# Building a Heavy-Chain Interface on a Bacterial EIIB Domain

Our target is the PTS EIIB type-2 domain-containing protein from Bacillota, and the sequence shown may be just one domain of it. EIIB domains belong to the phosphotransferase system, which bacteria use to take up sugars and phosphorylate them.

Target sequence: MKIACVCAMGLGSSLILRMTVETALKQLHMKDVEVEVVDTSTARGSQADIIVSSHSFCEQLSDMGVAMIEVVNYTDANYIKEQLQKILFAQ

The site combines a helical stretch near the end of the chain, K81 to A90, with Q27 and L28, the loop H29 to D32, and a few neighbors such as M1, D49, I50 and Q91. So there is a greasy patch around L88 and F89, with charged residues at its edges: K81, E82, K86, K31, D32 and D49.

The binder is an antibody Fv. I call its chains HC and LC, and number each sequentially from its first residue.

Starting binder: VH: QVQLQQSGAEVKKPGESLKISCKGSGYSFTSYFIGWVRQMPGKGLEWMGIISPDVGLTRYSPSFQGQVTISADKSISTAYMQWSSLKASDTAMYYCARILLIGSGGSGLQVDWIFDIWGQGTMVTVSS VL: DIQMTQSPSTLSASVGDRVTITCRASQSIDISVAWYQQKPGKAPKLLIYQASTLQSGVPSRFSGSESGTEFTLTISSLQPDDFATYYCQQTTNFPLTFGQGTKLEIK

Predicted complex (target, then binder):
């Protein structure tokens, strides 16, 4: 399983979002999940199974047919944990 | 010590309701999912469904959808299975189990749902 | 749905024997197989997951392998404690499904 955190330029917000995703995965005790930070062009080639990003980037990437977690608060690990569970149970 | 303690054996008549319980201890209950497995007398194991106690999400096996209700009360670290009207064919052993979740290298959103810790079982007998 | 076809249904063996139990998936599931041991009147116990990974506390005489859609559980030198019923499970696609079981009996 691969999760892509898609951010605009700069490492600050992208690092925070990656840390928040990794916190949610740790709280679920999920193993062997790859988390990466990419821009939109790299995301299209990343073979990610889940994209975590803002509304605008999720909308830009909506044609990929990949599960999306749209975030407003980049530090909200509980929200990401909840959305991961919804995706897993919908399979 | 990680444990799932199930409620005691039940003897019921057809048409009666029943709620059985599965209490987790020795671990963070809301950090794991709970699965339910039926074993009819002298038969194999059948997956019935799963629940996330954290958010209340459920997934049922098609064979059991609409036949049982799976629920949880995270404030007391307990999952439940419930029948509104028992049938004689519901006579079985019912196990709860904790789910070990592993992200696999497989296709799509694929993960492994593994039953790593099992309750002792609740025998349910339904007869006239 | 993915069917798990387990064979044999019953296996008679002696202490010290090498035994092999086979489980076949009806379609590709990569390594997403678990093996459980169940003794009469007891809950199942996880032995192996992801086809070949031993659960903590399981004796090293147990091993698992895969080839395509065929999965095997091997006990290298059978002990008295190993006489039980064994189940495989595919762990990745809903509905989750078990094999029918293999009863391992004393010869």
């Amino acid at each position: 399983m691969k999760i892509a955190c898609v951010c605009a330029m700069g490492l600050g917000s992208s690092l925070i979002l990656r840390m928040t995703v990794e916190t949610a995965l740790k709280q679920l005790h999920m193993k062997d999940v790859e988390v990466e930070v990419v821009d939109t062009s790299t995301a299209r080639g990343s073979q990610a199974d889940i994209i975590v990003s803002s509304h605008s980037f999720c909308e830009q990437l909506s044609d990929m047919g990949v599960a999306m977690i749209e975030v407003v608060n980049y530090t909200d690990a509980n929200y990401i944990k909840e959305q991961l569970q919804k995706i897993l149970f919908a399979q | 010590q990680v444990q799932l303690q199930q409620s005691g054996a039940e003897v019921k008549k057809p048409g009666e309701s029943l709620k059985i319980s599965c209490k987790g201890s020795g671990y963070s209950f809301t950090s794991y999912f709970i699965g339910w497995v039926r074993q009819m007398p002298g038969k194999g194991l059948e997956w019935m469904g799963i629940i996330s106690p954290d958010v209340g999400l459920t997934r049922y096996s098609p064979s059991f959808q609409g036949q049982v209700t799976i629920s949880a009360d995270k404030s007391i670290s307990t999952a439940y299975m419930q029948w509104s009207s028992l049938k004689a064919s519901d006579t079985a052993m019912y196990y709860c189990a904790r789910i070990l979740l592993i992200g696999s290298g497989g296709s799509g959103l694929q993960v492994d749902w593994i039953f790593d810790i099992w309750g002792q079982g609740t025998m349910v007998t339904v007869s006239s | 749905d993915i069917q798990m076809t387990q064979s044999p249904s019953t296996l008679s063996a002696s202490v010290g024997d090498r035994v092999t139990i086979t489980c076949r998936a009806s379609q590709s599931i990569d390594i997403s197989v678990a093996w459980y041991q169940q003794k009469p009147g007891k809950a199942p116990k996880l032995l192996i997951y992801q086809a070949s990974t031993l659960q903590s506390g399981v004796p090293s005489r147990f091993s698992g392998s895969e080839s395509g859609t065929e999965f095997t559980l091997t006990i290298s030198s059978l002990q008295p404690d190993d006489f039980a019923t064994y189940y495989c499970q595919q762990t990745t696609n809903f509905p989750l499904t078990f094999g029918q079981g293999t009863k391992l009996e004393i010869k």

Most of the starting contacts come from HC. In CDR2, L57 packs against Q85, K86 and F89, while D54 forms a salt bridge with K81. In CDR3, L109 reaches D49, I50, A67, I87 and Q91, and W113 covers L88 and F89. LC adds F94, against Q91.

Keep one caution in mind: every structure and every outcome here is computed by a structure prediction model, and none has been tested at the bench. At each step, we compare a variant with the incumbent, the best design so far.

## HC Q110R

The first swap is in HC CDR3. Q110 only grazes the target's M1 and Q91. What might a positive charge do here?

Predicted affinity increases, a clear gain, and Q110R becomes part of the incumbent. Yet R110 also just grazes M1 and Q91. Nearby, L101 gains a backbone pairing with K31, while L109 loses its backbone bond to Q91. These contacts don't fully explain the gain.

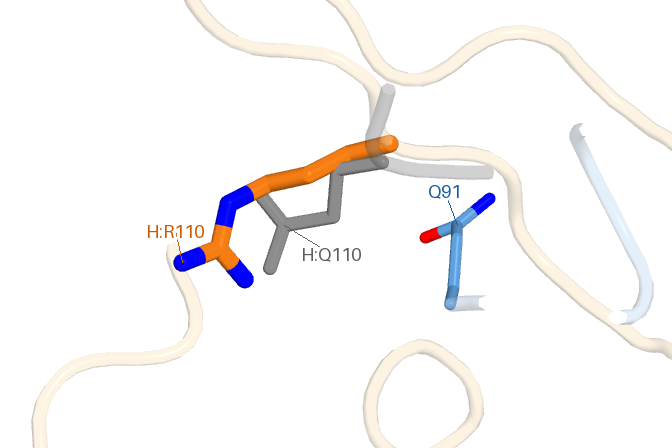
HC Q110R in close-up, with the old side chain in gray, the new one in orange and target residue Q91 in blue. These views use one predicted model apiece and draw its polar contacts as dashes; the text counts only contacts that most of the models share.

## HC L57G

Now to CDR2, where L57 packs on the target's Q85, K86 and F89. Glycine removes the whole side chain.

The swap is predicted to be very damaging, so the incumbent keeps L57. G57 only brushes F89, and D54 loses its hydrogen bond to Q85, although Y32 picks up one to H29. The likely reason is simple: the greasy side chain that covered F89 is gone.

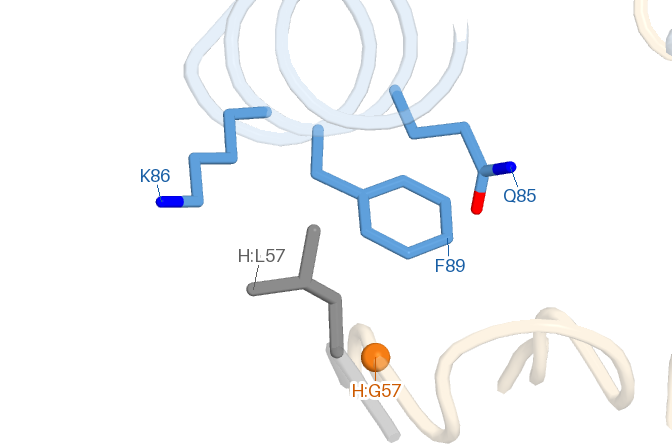
HC L57G in close-up, with target residues Q85, K86 and F89.

## HC T58F/G108Y/L109I and LC F94H

Four swaps arrive together. T58 barely meets F89. G108 makes a backbone hydrogen bond to D49. L109 packs on M1, D49, I50 and I87 and has its own backbone bond to D49. LC F94 packs on Q91.

Predicted binding is weaker, and the incumbent stands. F58 does pack on F89, but Y108 and LC H94 have no steady target contact, and I109 loses both M1 and the backbone bond. The pose shifts too, with F33 leaving L28 and Q85. Lost contacts probably outweigh the added aromatic one, though we can't assign blame to a single swap.

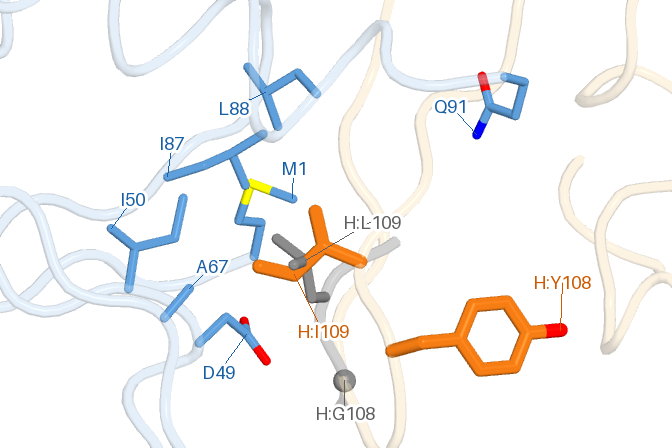
HC G108Y and L109I in close-up, with target residues M1, D49, I50, A67, I87, L88 and Q91.

## HC I102E/S107G/L109I/R110M

This step stays in CDR3. I102 packs on K31 and D32, S107 grazes D49, L109 is as before, and R110 lightly touches M1 and Q91.

We see a large predicted loss, and none of the four is kept. E102 does gain a salt bridge with K31, but it also sits close to D32, which carries the same negative charge; that may cancel some of the benefit. I109 still packs on D49, I50 and I87, and adds Q91. Meanwhile, the backbone pairings of L101 with K31 and S104 with M1 disappear. The swaps came as a set, so their effects can't be separated.

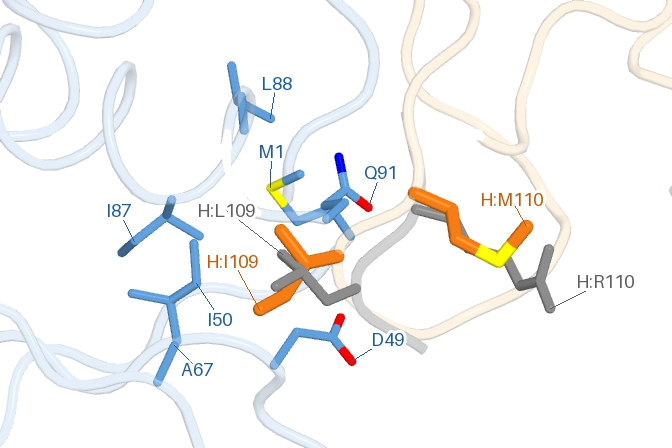
HC L109I and R110M in close-up, with target residues M1, D49, I50, A67, I87, L88 and Q91.

## LC I31N

Over to the light chain. I31 is in CDR1 and has no steady contact with the target.

The swap is predicted to be tolerated, with essentially no change, and the incumbent keeps I31. N31 doesn't touch the target either, which fits the flat result.

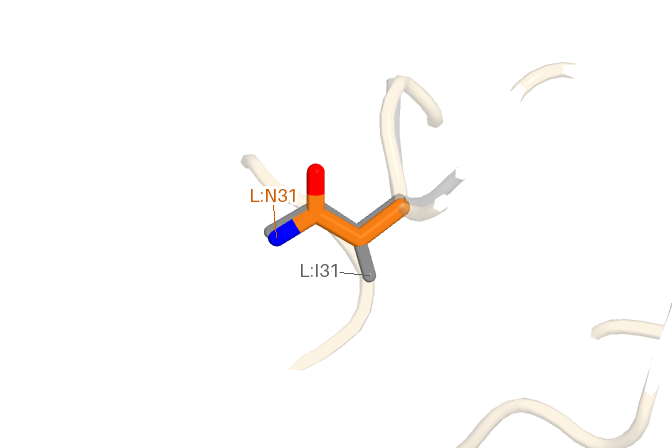
LC I31N in close-up, with no target residue close enough to be drawn.

## HC G105R

Back in HC CDR3, G105 makes no steady contact. Arginine brings both bulk and charge.

This one is predicted to be advantageous, by a clear margin, and G105R joins the incumbent. R105 itself still has no steady contact. Around it, F33 and L109 now pack on L88, and R110 bonds to the backbone of Q47; in exchange, G108 loses its backbone bond to D49, and L109 no longer packs on that residue. The benefit may be indirect, but the contacts don't show how.

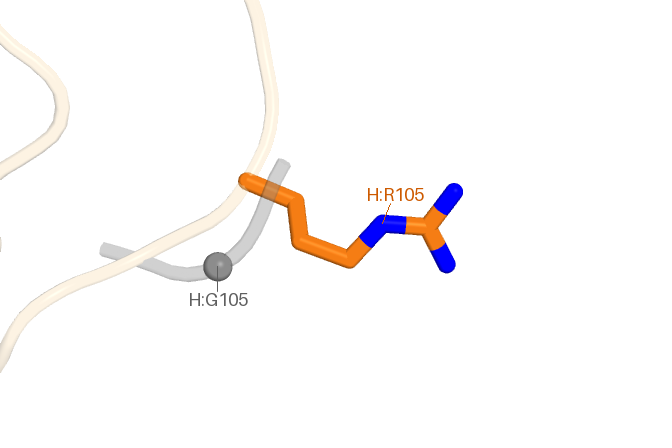
HC G105R in close-up, with no target residue close enough to be drawn.

## HC V55I/T58Y/L109M/R110F

Look at the incumbent's R110 now: it packs on M1 and D49, forms a salt bridge with D49, and bonds to the backbone of Q47. L109 packs on M1, I50, I87, L88 and Q91. V55 sits on Q85, and T58 skims F89. All four change.

The set is predicted to destabilize the complex severely, and the incumbent is unchanged. I55 only grazes Q27, Y58 finds no steady contact, and F110 barely meets M1 and Q91. M109 still packs well, on D49, I50, A67 and I87, but the pose shifts. Phenylalanine can't replace arginine's charge beside D49, which is one plausible contributor among four swaps.

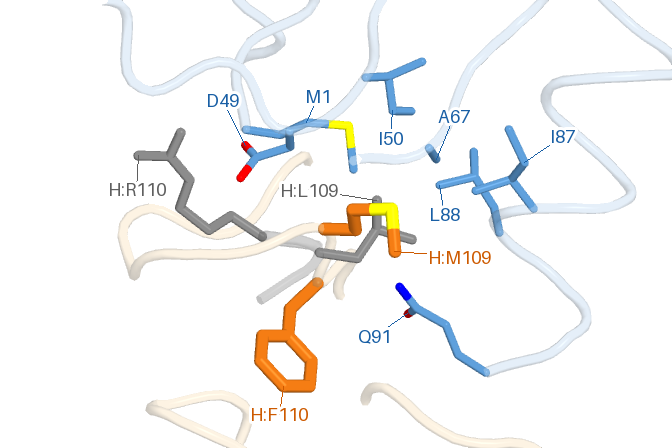
HC L109M and R110F in close-up, with target residues M1, D49, I50, A67, I87, L88 and Q91.

## HC L57Y

We return to L57, still packed on Q85, K86 and F89. This time the replacement is large and aromatic.

A large drop in predicted affinity follows, and leucine stays. Y57 merely grazes Q85. L100 gains packing on K31, while L109 loses Q91. Tyrosine's larger, more polar side chain seems a poor match for the place leucine fills.

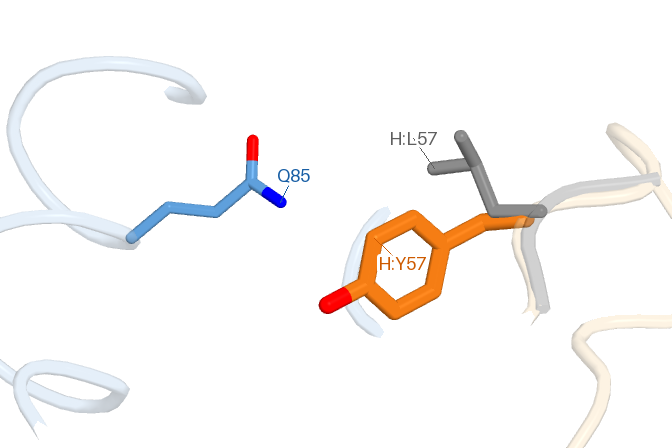
HC L57Y in close-up, with the old binder laid onto the new pose and target residue Q85 drawn.

## HC G103F

G103, in CDR3, pairs backbone to backbone with the target's K31. Phenylalanine offers something to pack with.

And pack it does, on M1, M30, V33 and L88. Even so, predicted binding is much weaker, and G103 stays. The pairing with K31 is gone, as is L101's, and L101 also leaves M30. The bulky ring probably costs more in displaced neighbors than it earns in new contact.

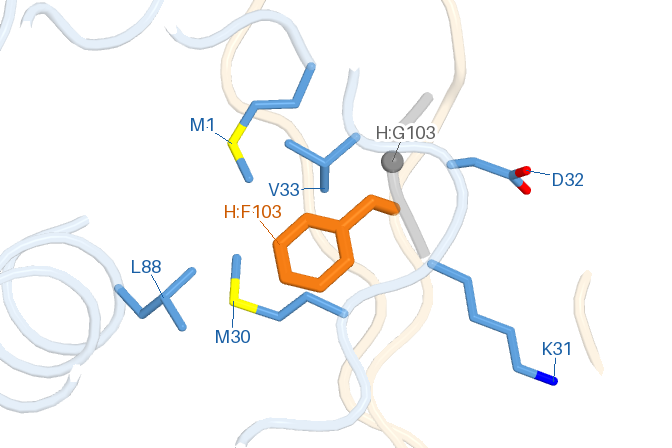
HC G103F in close-up, with target residues M1, M30, K31, D32, V33 and L88.

## HC F33Y/R59W/R110E/W113I

Four HC swaps again. F33 packs on L28, Q85, L88 and F89. R59 bonds to the backbone of F89, R110 holds D49 in a salt bridge, and W113 covers L88 and F89.

The predicted loss is large, so the incumbent holds. The binder now sits elsewhere on the target: Y33 and W59 pack on M19, W59 also bonds to E22, E110 packs on L11, and I113 on I16. Reversing the charge at 110 would set negative against negative at D49, which may help push the binder off the original site. The other three swaps could matter just as much.

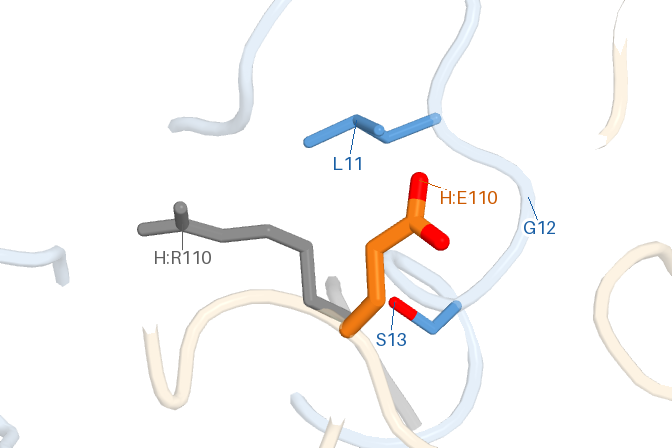
HC R110E in close-up, with the old binder laid onto the new pose and target residues L11, G12 and S13.

## HC I50V/I51R/I102L/L109M

Here I50 packs on F89 and I51 grazes it. I102 packs on K31 and D32, and L109 keeps its broad greasy contacts.

The combination is predicted to be very damaging, and nothing carries forward. V50 and R51 have no steady contact, L102 keeps K31 but not D32, and M109 packs on D49, I50, A67 and I87. The pose shifts, and F33 leaves L28. Losing greasy contact with F89 is a likely part of the problem, but the swaps can't be untangled.

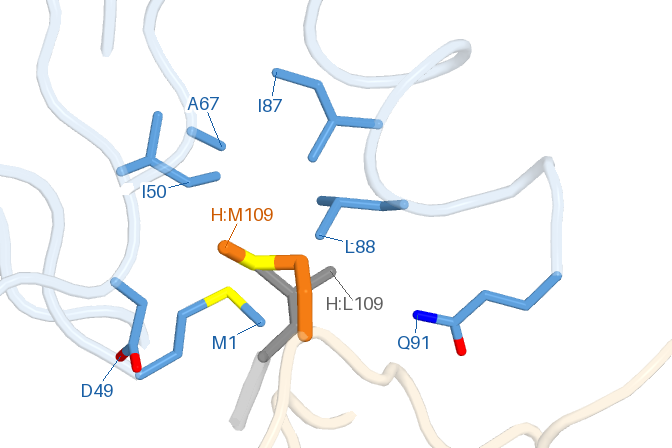
HC L109M in close-up, with target residues M1, D49, I50, A67, I87, L88 and Q91.

## HC F33Y/I102P/G103K and LC F94A

F33 packs on L28, Q85, L88 and F89; I102 on K31 and D32; LC F94 on Q91. G103 supplies its backbone pairing with K31.

Predicted affinity decreases sharply, and the incumbent remains. The model doesn't settle on a reliable arrangement, so there are no new contacts to interpret. One possible factor is G103K, which brings a second positive charge near K31.

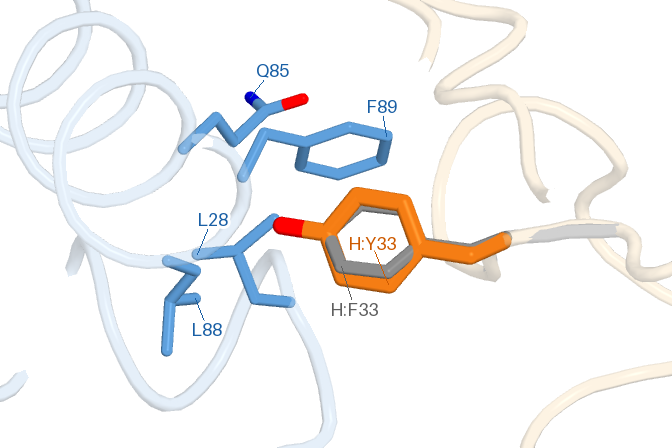
HC F33Y in close-up, with the variant laid onto the earlier design's pose and target residues L28, Q85, L88 and F89.

## HC F33I/D116E and LC I31N/N93Y

F33 has the same four partners as before. HC D116, LC I31 and LC N93 have no steady contact.

Together, the swaps are predicted to stabilize the complex, a clear gain, and all four enter the incumbent. I33 packs only on F89, and the other three new residues still don't touch the target. L109 regains D49 but leaves L88, S104 loses its pairing with M1, and R110 loses its bond to Q47. On contacts alone we wouldn't expect this gain, and we can't say which swap provides it.

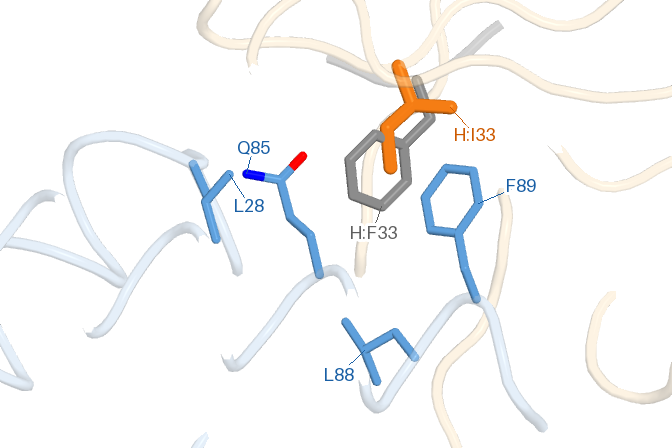
HC F33I in close-up, with target residues L28, Q85, L88 and F89.

## HC Y32I

Y32, in HC CDR1, packs on H29. Isoleucine takes away the aromatic ring.

The result is neutral: no real change is predicted, and Y32 stays. I32 has no steady contact, but R98 and L100 now pack on H29 and E116 hydrogen-bonds to it. Those may compensate, even as I102 leaves K31 and LC F94 leaves Q91.

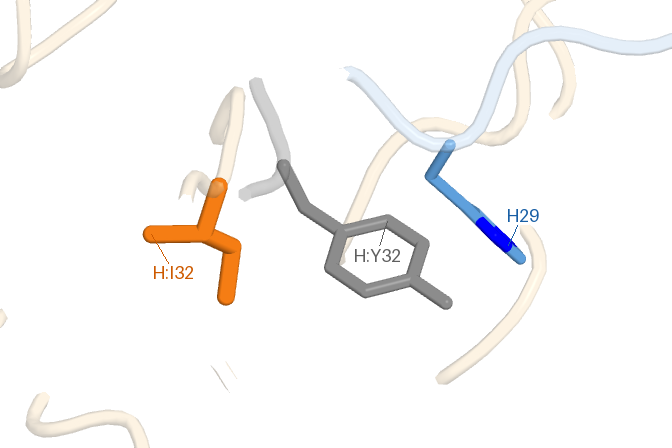
HC Y32I in close-up, with target residue H29.

## LC Q50R

In LC CDR2, Q50 grazes D32. Arginine could meet that negative charge.

Predicted affinity barely moves, and Q50 stays in the incumbent. R50 does form the salt bridge with D32, as opposite charges allow, but the added contact brings no predicted advantage.

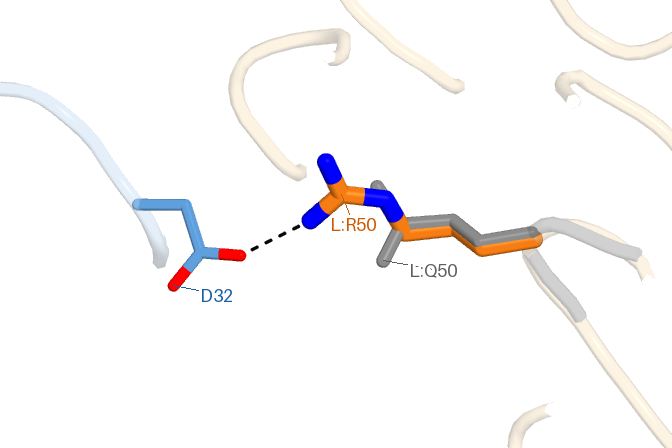
LC Q50R in close-up, with target residue D32.

## The design we end with

The overall best carries HC F33I, G105R, Q110R and D116E, with LC I31N and N93Y. Its predicted gain over the start is large.

Final binder: VH: QVQLQQSGAEVKKPGESLKISCKGSGYSFTSYIIGWVRQMPGKGLEWMGIISPDVGLTRYSPSFQGQVTISADKSISTAYMQWSSLKASDTAMYYCARILLIGSRGSGLRVDWIFEIWGQGTMVTVSS VL: DIQMTQSPSTLSASVGDRVTITCRASQSIDNSVAWYQQKPGKAPKLLIYQASTLQSGVPSRFSGSESGTEFTLTISSLQPDDFATYYCQQTTYFPLTFGQGTKLEIK

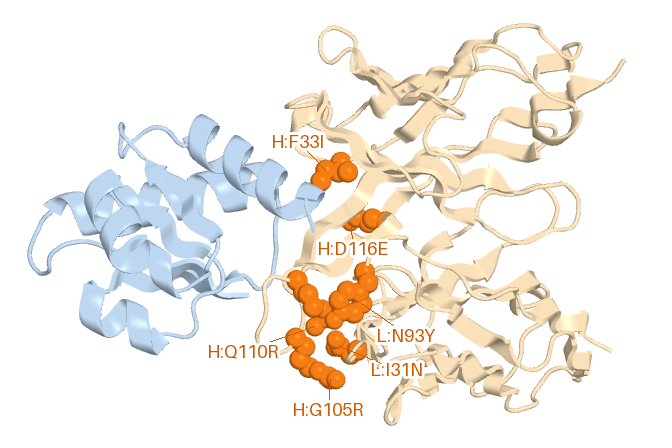
The whole final complex, with the target in pale blue, the binder in pale orange and the side chains that differ from the start as orange spheres.

## What this target wants from a binder

The predictions favor a greasy HC surface over L88 and F89, framed by polar contacts. L57 is the clearest lesson: glycine and tyrosine each fail there alone, so a mid-sized aliphatic side chain looks best. I50, V111 and W113 also cover this patch, though no step tests any of them alone. Position 33 accepts isoleucine within a winning set, while tyrosine appears only in losing sets.

Around the patch, D54 meets K81 and Q85, S52 meets Q85, and R59 reaches the backbone of F89 and Q91. These are sensible contacts to preserve, but D54 and S52 are never varied. At G103, the predictions favor staying small and keeping the backbone pairing with K31. L109 is best left as leucine for now; isoleucine and methionine lose, but always in company.

Arginine is favored at 110 and 105, though the reasons remain uncertain. At 110, methionine, phenylalanine and glutamate all appear in losing sets, so avoiding a negative charge near D49 is a reasonable precaution. Finally, don't simply count contacts: G103F gains packing and loses badly, while LC Q50R gains a salt bridge and changes almost nothing.